# Side-chain changes in a minibinder against a DUF4314 protein

A tryptophan on a helix near the N-terminus marks one end of the binding site on this target, a bacterial DUF4314 domain-containing protein. From there the site runs across strands to loops that mix charged and nonpolar residues.

Target sequence: MPVNEWERLGRQAKVIKQRYPKGTQVCLGHMEGENDMPSGLKGTVSFVDDIGQIFVSWENGRSLPLNTEVDSFQVVSRPKKERDGFSR

Starting minibinder, 88 residues: MLTKKEVIENLIELVERVQRGMSVDEAKERAKQLFANAEDKKAVEKVYDSFISFLRIFKRLKKSGPDAPAQAAGEEIKAFLREELAKQ

Backbone model:
Amino acid sequence: MPVNEWERLGRQAKVIKQRYPKGTQVCLGHMEGENDMPSGLKGTVSFVDDIGQIFVSWENGRSLPLNTEVDSFQVVSRPKKERDGFSR
Amino acid sequence: MLTKKEVIENLIELVERVQRGMSVDEAKERAKQLFANAEDKKAVEKVYDSFISFLRIFKRLKKSGPDAPAQAAGEEIKAFLREELAKQ
Repeated sequence: MPVNEWERLGRQAKVIKQRYPKGTQVCLGHMEGENDMPSGLKGTVSFVDDIGQIFVSWENGRSLPLNTEVDSFQVVSRPKKERDGFSR
Repeated sequence: MLTKKEVIENLIELVERVQRGMSVDEAKERAKQLFANAEDKKAVEKVYDSFISFLRIFKRLKKSGPDAPAQAAGEEIKAFLREELAKQ
């Protein structure tokens, strides 16, 4: 039974949506192939799409999304109230 | 110099060319030229960033074997760009 890339991305996206909800603040390490996106740039997650792209409103006005498989970034802060309800 | 309408029209054509086999690297260089030649770079930044995002995911999906997910991503970005074009 072939597992297509759409199905894999959809499963990954559900995890990513839980980890990086709207309001998560991030700091860019390296964006693959995008040399005009500087290391250390800060941004705020706007949403995560159904294939796991993390859309970010960057401080420089750009909106390029992060791809967790090839980009590096650090979480600076997480939104408070919705996170308090997360089960472990 | 290119108007926002002309930039969007050219980006739609580039999506179609990528769907038909233009390399992601070539499409990215052409999109950079469109952005550099835009009359108002701020006005086109959202559509440019959306197009670059499409190229990043298209490259990933092409590695998965079947073309259907990559082609579907192409249809999604064209729908977005056509909506933006209709606002002009």

All structures and outcomes here were computed, and no binding was measured. The binder met the target mainly through its third helix. Each step altered the parent sequence, meaning the best design up to that point.

Step 1. Valine was put in place of Arg56, a third-helix residue that touched the target's Met31, hydrogen-bonded to the Glu32 backbone and paired with Asp71. Relative to the parent sequence, predicted affinity was lowered. No reliable binding arrangement emerged, plausibly because valine has neither the reach nor the charge for these partners. Arg56 stayed.

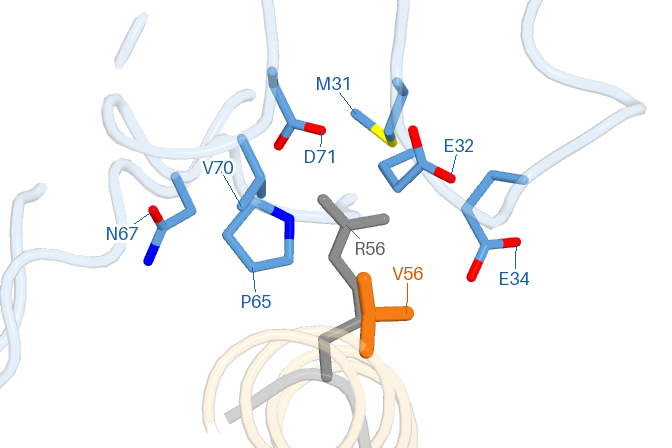
Valine (orange) in place of Arg56 (gray), with target residues in blue, including Met31, Glu32 and Asp71. The close-ups each come from a single predicted structure, whose polar contacts are dashed; some don't hold up in repeat predictions, and the text doesn't count them.

Step 2. Asparagine went in place of Glu45, which lay against the target's Arg62 and formed a salt bridge with it. With this change, binding was predicted to stay about the same. Asparagine only grazed the target's Asn60 and Arg62, suggesting that the bridge contributed little. The parent sequence was retained.

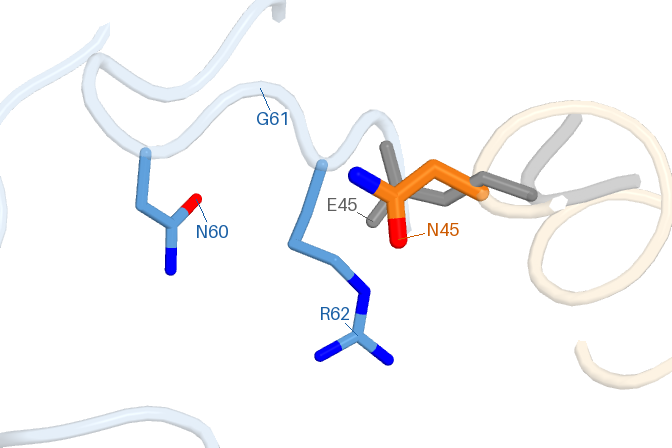
Asparagine in place of Glu45, beside target Asn60, Gly61 and Arg62.

Step 3. Phenylalanine was tried in place of Arg60, which bonded to the target's Asn67 and Glu69 but sat near its like-charged Arg8. The prediction was enhanced binding, and the change was carried forward. The ring settled against the target's Leu9 and Ile51, probably trading repulsion for nonpolar contact. Binder Arg56 and Lys63 gained salt bridges to target Glu34 and Glu69, respectively, while binder Glu45 lost its bridge.

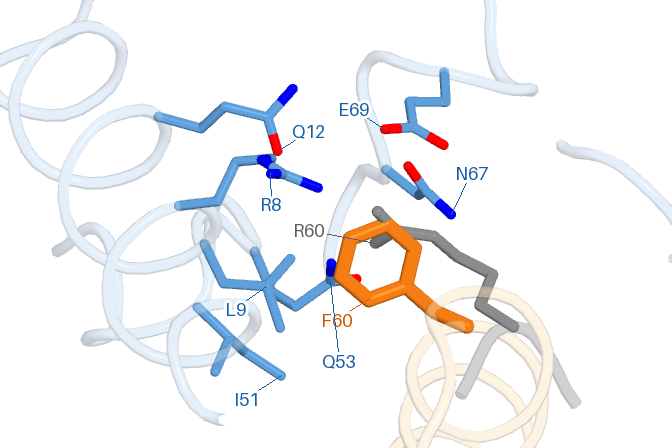
Phenylalanine in place of Arg60, among target Arg8, Leu9, Ile51 and Glu69.

Step 4. Phenylalanine went in place of the neighboring Leu61, which rested on the target's Trp6 and Ile51. The computed outcome for target engagement was a large loss, so leucine remained. The variant could not be placed with confidence. A rigid ring may have been too bulky for this space.

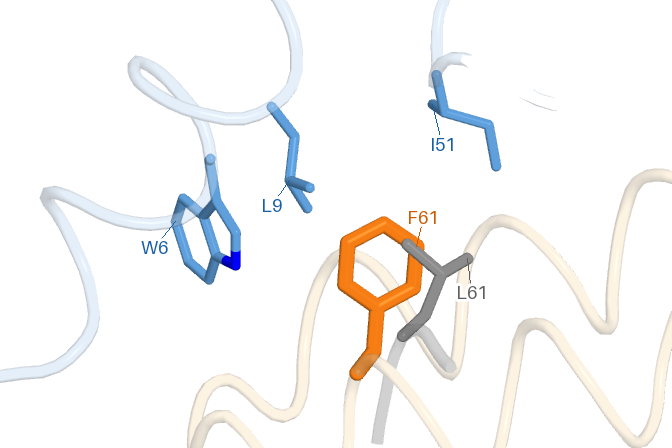
Phenylalanine in place of Leu61, near target Trp6, Leu9 and Ile51.

Step 5. Alanine was put in place of Ile52, which contacted the target's Leu64 from the third helix. This variant was predicted to bind far less tightly than the parent sequence and was dropped. No dependable complex emerged, perhaps because a lone methyl group could not cover the leucine.

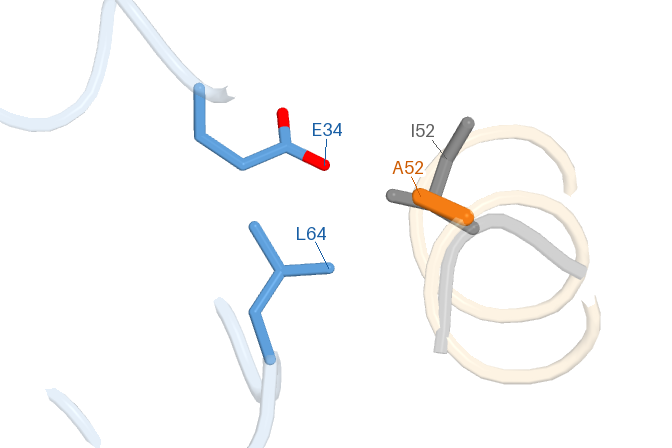
Alanine in place of Ile52, with target Glu34 and Leu64.

Step 6. Tyrosine went in place of Phe60, whose ring lay on the target's Leu9 and Ile51. Against the parent sequence, this was predicted to make a poorer binder. Tyrosine left those partners to hydrogen-bond with target Glu69, and the salt bridges gained in step 3 disappeared. The hydroxyl apparently drew the ring off the nonpolar patch, so Phe60 stayed.

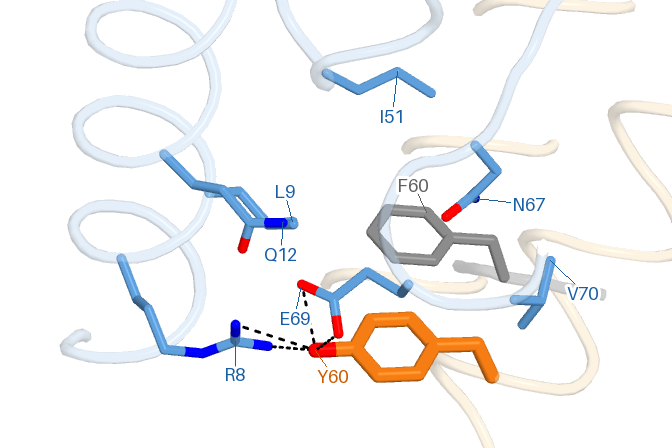
Tyrosine in place of Phe60, near target Leu9, Ile51 and Glu69.

Step 7. Tyrosine was tried in place of Lys63, which paired with the target's Glu69 late in the third helix. Modelled affinity fell relative to the parent sequence, and lysine was kept. Tyrosine found no lasting partner, and binder Phe60, Leu61 and Ser64 lost contacts too, suggesting that this end of the helix had loosened.

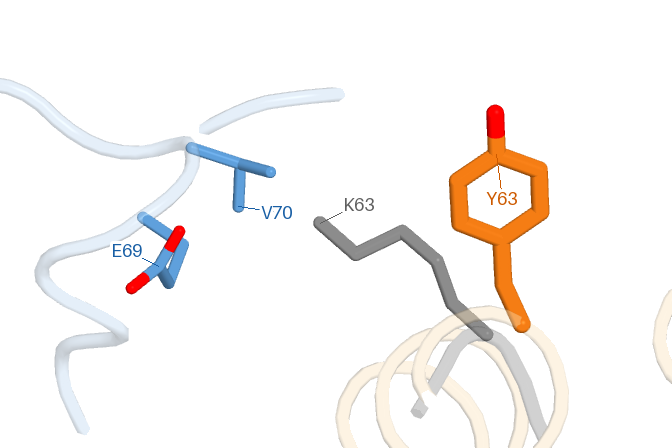
Tyrosine in place of Lys63, beside target Glu69 and Val70.

Step 8. Phenylalanine went in place of Asp49, which touched the target's Arg62 and Leu64, formed a salt bridge with the former and hydrogen-bonded to the Ser63 backbone. With the ring introduced, binding was expected to weaken sharply. No convincing complex was found, probably because phenylalanine can make neither polar interaction. Asp49 remained.

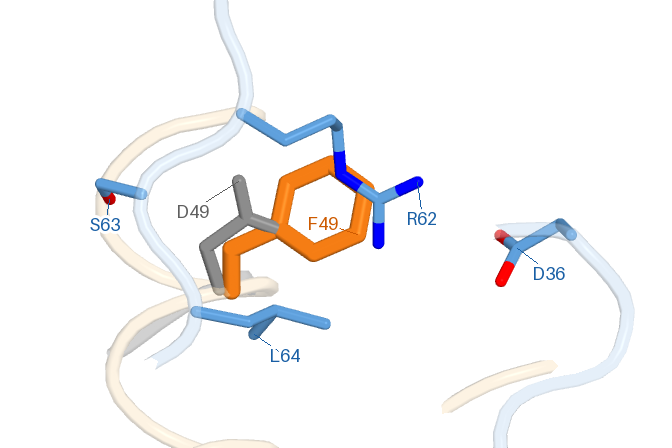
Phenylalanine in place of Asp49, overlaid on the parent's pose near target Arg62, Ser63 and Leu64.

Step 9. Tyrosine was put in place of Lys46, a third-helix residue with no consistent target contact. The prediction was essentially no effect on binding. Tyrosine found no partner either, so the position seemed to lie outside the interface. The change was not adopted.

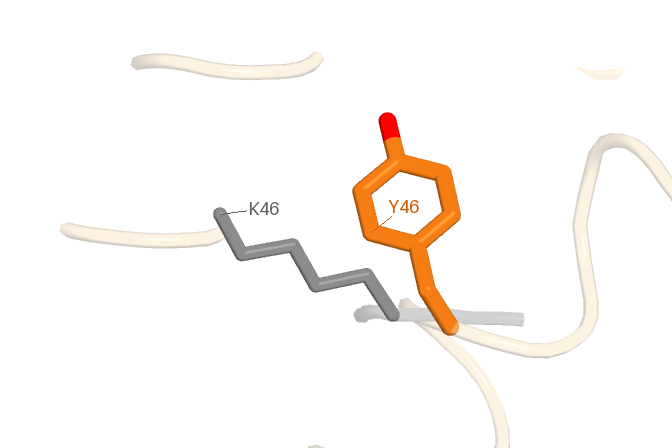
Tyrosine in place of Lys46, with no target residue close enough to draw.

Step 10. Histidine went in place of Ile52, together with phenylalanine in place of Ser64. The old residues touched the target's Leu64 and Leu9, respectively. The modelled outcome for engagement was a heavy loss, and both changes were discarded. The binder had no trustworthy placement. Step 5 made the loss of isoleucine a suspect, but neither change was tested alone.

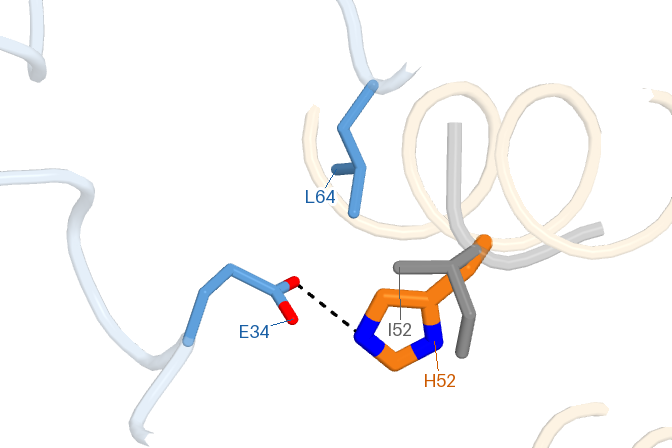
Histidine in place of Ile52, with target Glu34 and Leu64.

Step 11. Leucine was tried in place of Asp49, the partner of the target's Arg62, Ser63 and Leu64. The variant was computed to bind much less tightly than the parent sequence and was set aside. Its position on the target was uncertain. Leucine is closer to aspartate in size than phenylalanine is, which pointed to the missing carboxylate as the shared problem.

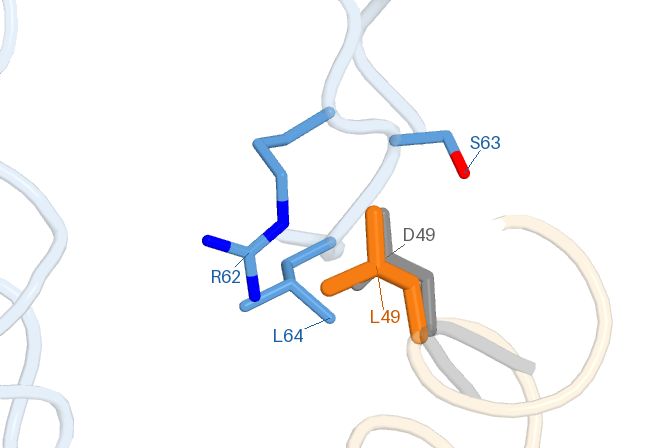
Leucine in place of Asp49, overlaid on the parent's pose beside target Arg62, Ser63 and Leu64.

Step 12. Leucine went in place of Glu45, which still leaned on the target's Arg62 without a salt bridge. Against the parent sequence, this was predicted to make a far better binder, and it was adopted. Leucine also lay against Arg62, perhaps suiting the arginine's hydrocarbon stem better than glutamate or asparagine had. Binder Arg56 gained a hydrogen bond to the target's Pro65 backbone, but binder Phe60, Leu61 and Lys63 lost contacts, leaving the size of the gain unexplained.

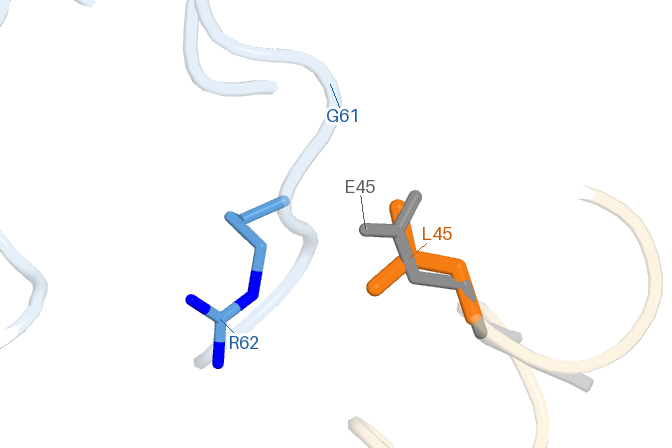
Leucine in place of Glu45, beside target Gly61 and Arg62.

Step 13. Histidine was put in place of Ser64, which only brushed the target's Met1 and Glu5 from the end of the third helix. Predicted affinity rose greatly, giving a new parent sequence. Histidine hydrogen-bonded to target Glu5 and Glu69 and touched Leu9, apparently spanning a gap too wide for serine. The contacts lost in step 12 returned, although binder Ile57 left target Ile51 and Gln53.

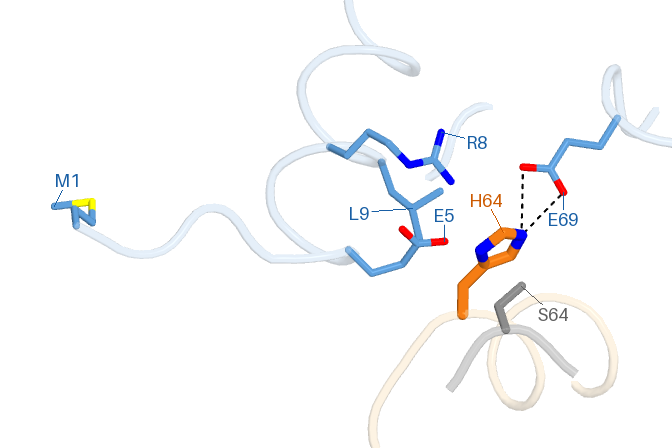
Histidine in place of Ser64, among target Glu5, Leu9 and Glu69.

Step 14. Valine in place of Arg56 was combined with phenylalanine in place of Leu61. The arginine had engaged the target's Met31, Glu32, Glu34, Pro65 and Asp71, and the leucine its Trp6 and Ile51. With both introduced, binding was predicted to weaken severely. No credible complex formed, in keeping with each change's earlier cost, and neither was kept.

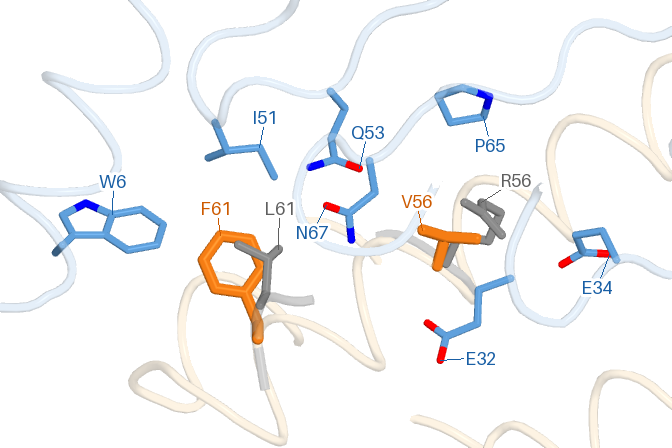
Valine in place of Arg56 and phenylalanine in place of Leu61, overlaid on the parent's pose near target Trp6, Glu32, Glu34 and Ile51.

Step 15. Leucine went in place of Arg56, whose contacts included salt bridges to the target's Glu34 and Asp71. The prediction was reduced binding, so arginine stayed. Leucine reached only target Pro65, while binder Ser53 gained a hydrogen bond to the target's Ser63 backbone. As with valine, a nonpolar side chain seemed a poor match for these acidic loops.

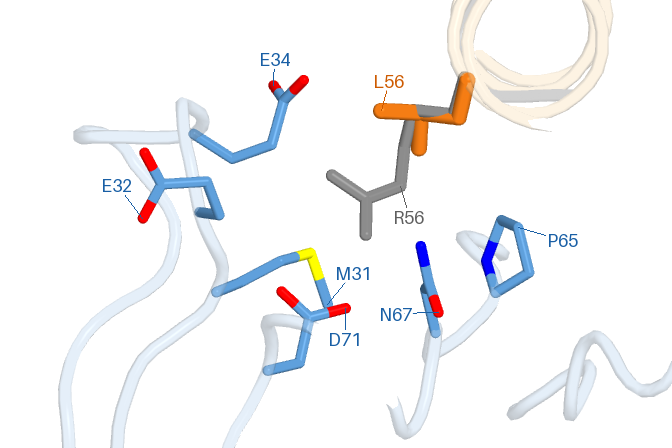
Leucine in place of Arg56, near target Glu34, Pro65 and Asp71.

Step 16. Threonine went in place of Ser53, which touched the target's Pro65, and leucine in place of Pro66, a binder loop residue with no stable target contact. The computed outcome for engagement was an improvement, and both were carried forward. Threonine added contact with target Phe55, and leucine reached target Glu5 and Trp6. Binder His64 gained a hydrogen bond to target Arg8, while Arg56 lost its bond to target Pro65 and Leu61 left target Trp6. Added packing from either change could have been responsible.

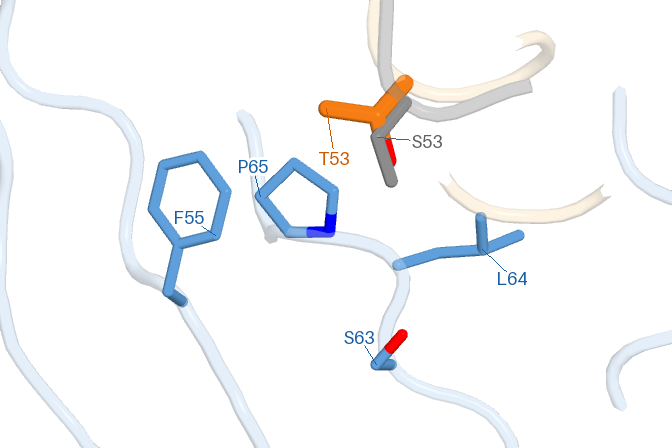
Threonine in place of Ser53, near target Phe55 and Pro65.

Step 17. Glutamate was tried in place of Leu61, which now touched only the target's Ile51. The variant was predicted to bind about as tightly as the parent sequence, which was retained. Glutamate kept that contact, presumably through its methylene groups, though binder His64 lost its bond to target Arg8. Alongside step 4, this suggested that bulk mattered more here than polarity.

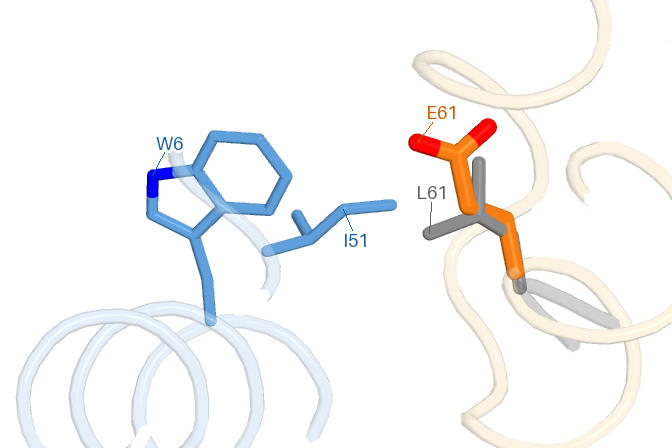
Glutamate in place of Leu61, with target Trp6 and Ile51.

The best design overall came from step 16 and carried Leu45, Thr53, Phe60, His64 and Leu66. It was predicted to bind far better than the start, with a confidently modelled interface.

Final sequence: MLTKKEVIENLIELVERVQRGMSVDEAKERAKQLFANAEDKKAVLKVYDSFITFLRIFKFLKKHGLDAPAQAAGEEIKAFLREELAKQ

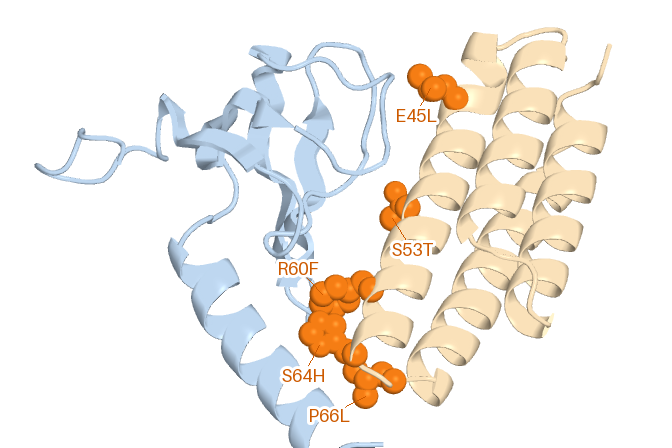
The final complex, with the target pale blue, the binder pale orange and side chains that differ from the start as orange spheres.

The predictions favored a binder helix anchored by Asp49 against the target's Arg62 and Ser63 backbone, Ile52 on its Leu64, and Arg56 between its Glu34 and Asp71. Around these, they preferred leucine at 45 along target Arg62, phenylalanine at 60 over target Leu9 and Ile51, lysine at 63 near target Glu69, and histidine at 64 between target Glu5 and Glu69. Threonine at 53 and leucine at 66 were supported only as a pair. In the binder, the predictions argued against nonpolar replacements at 49 or 56, alanine at 52, tyrosine at 60 or 63, and a bulky ring at 61.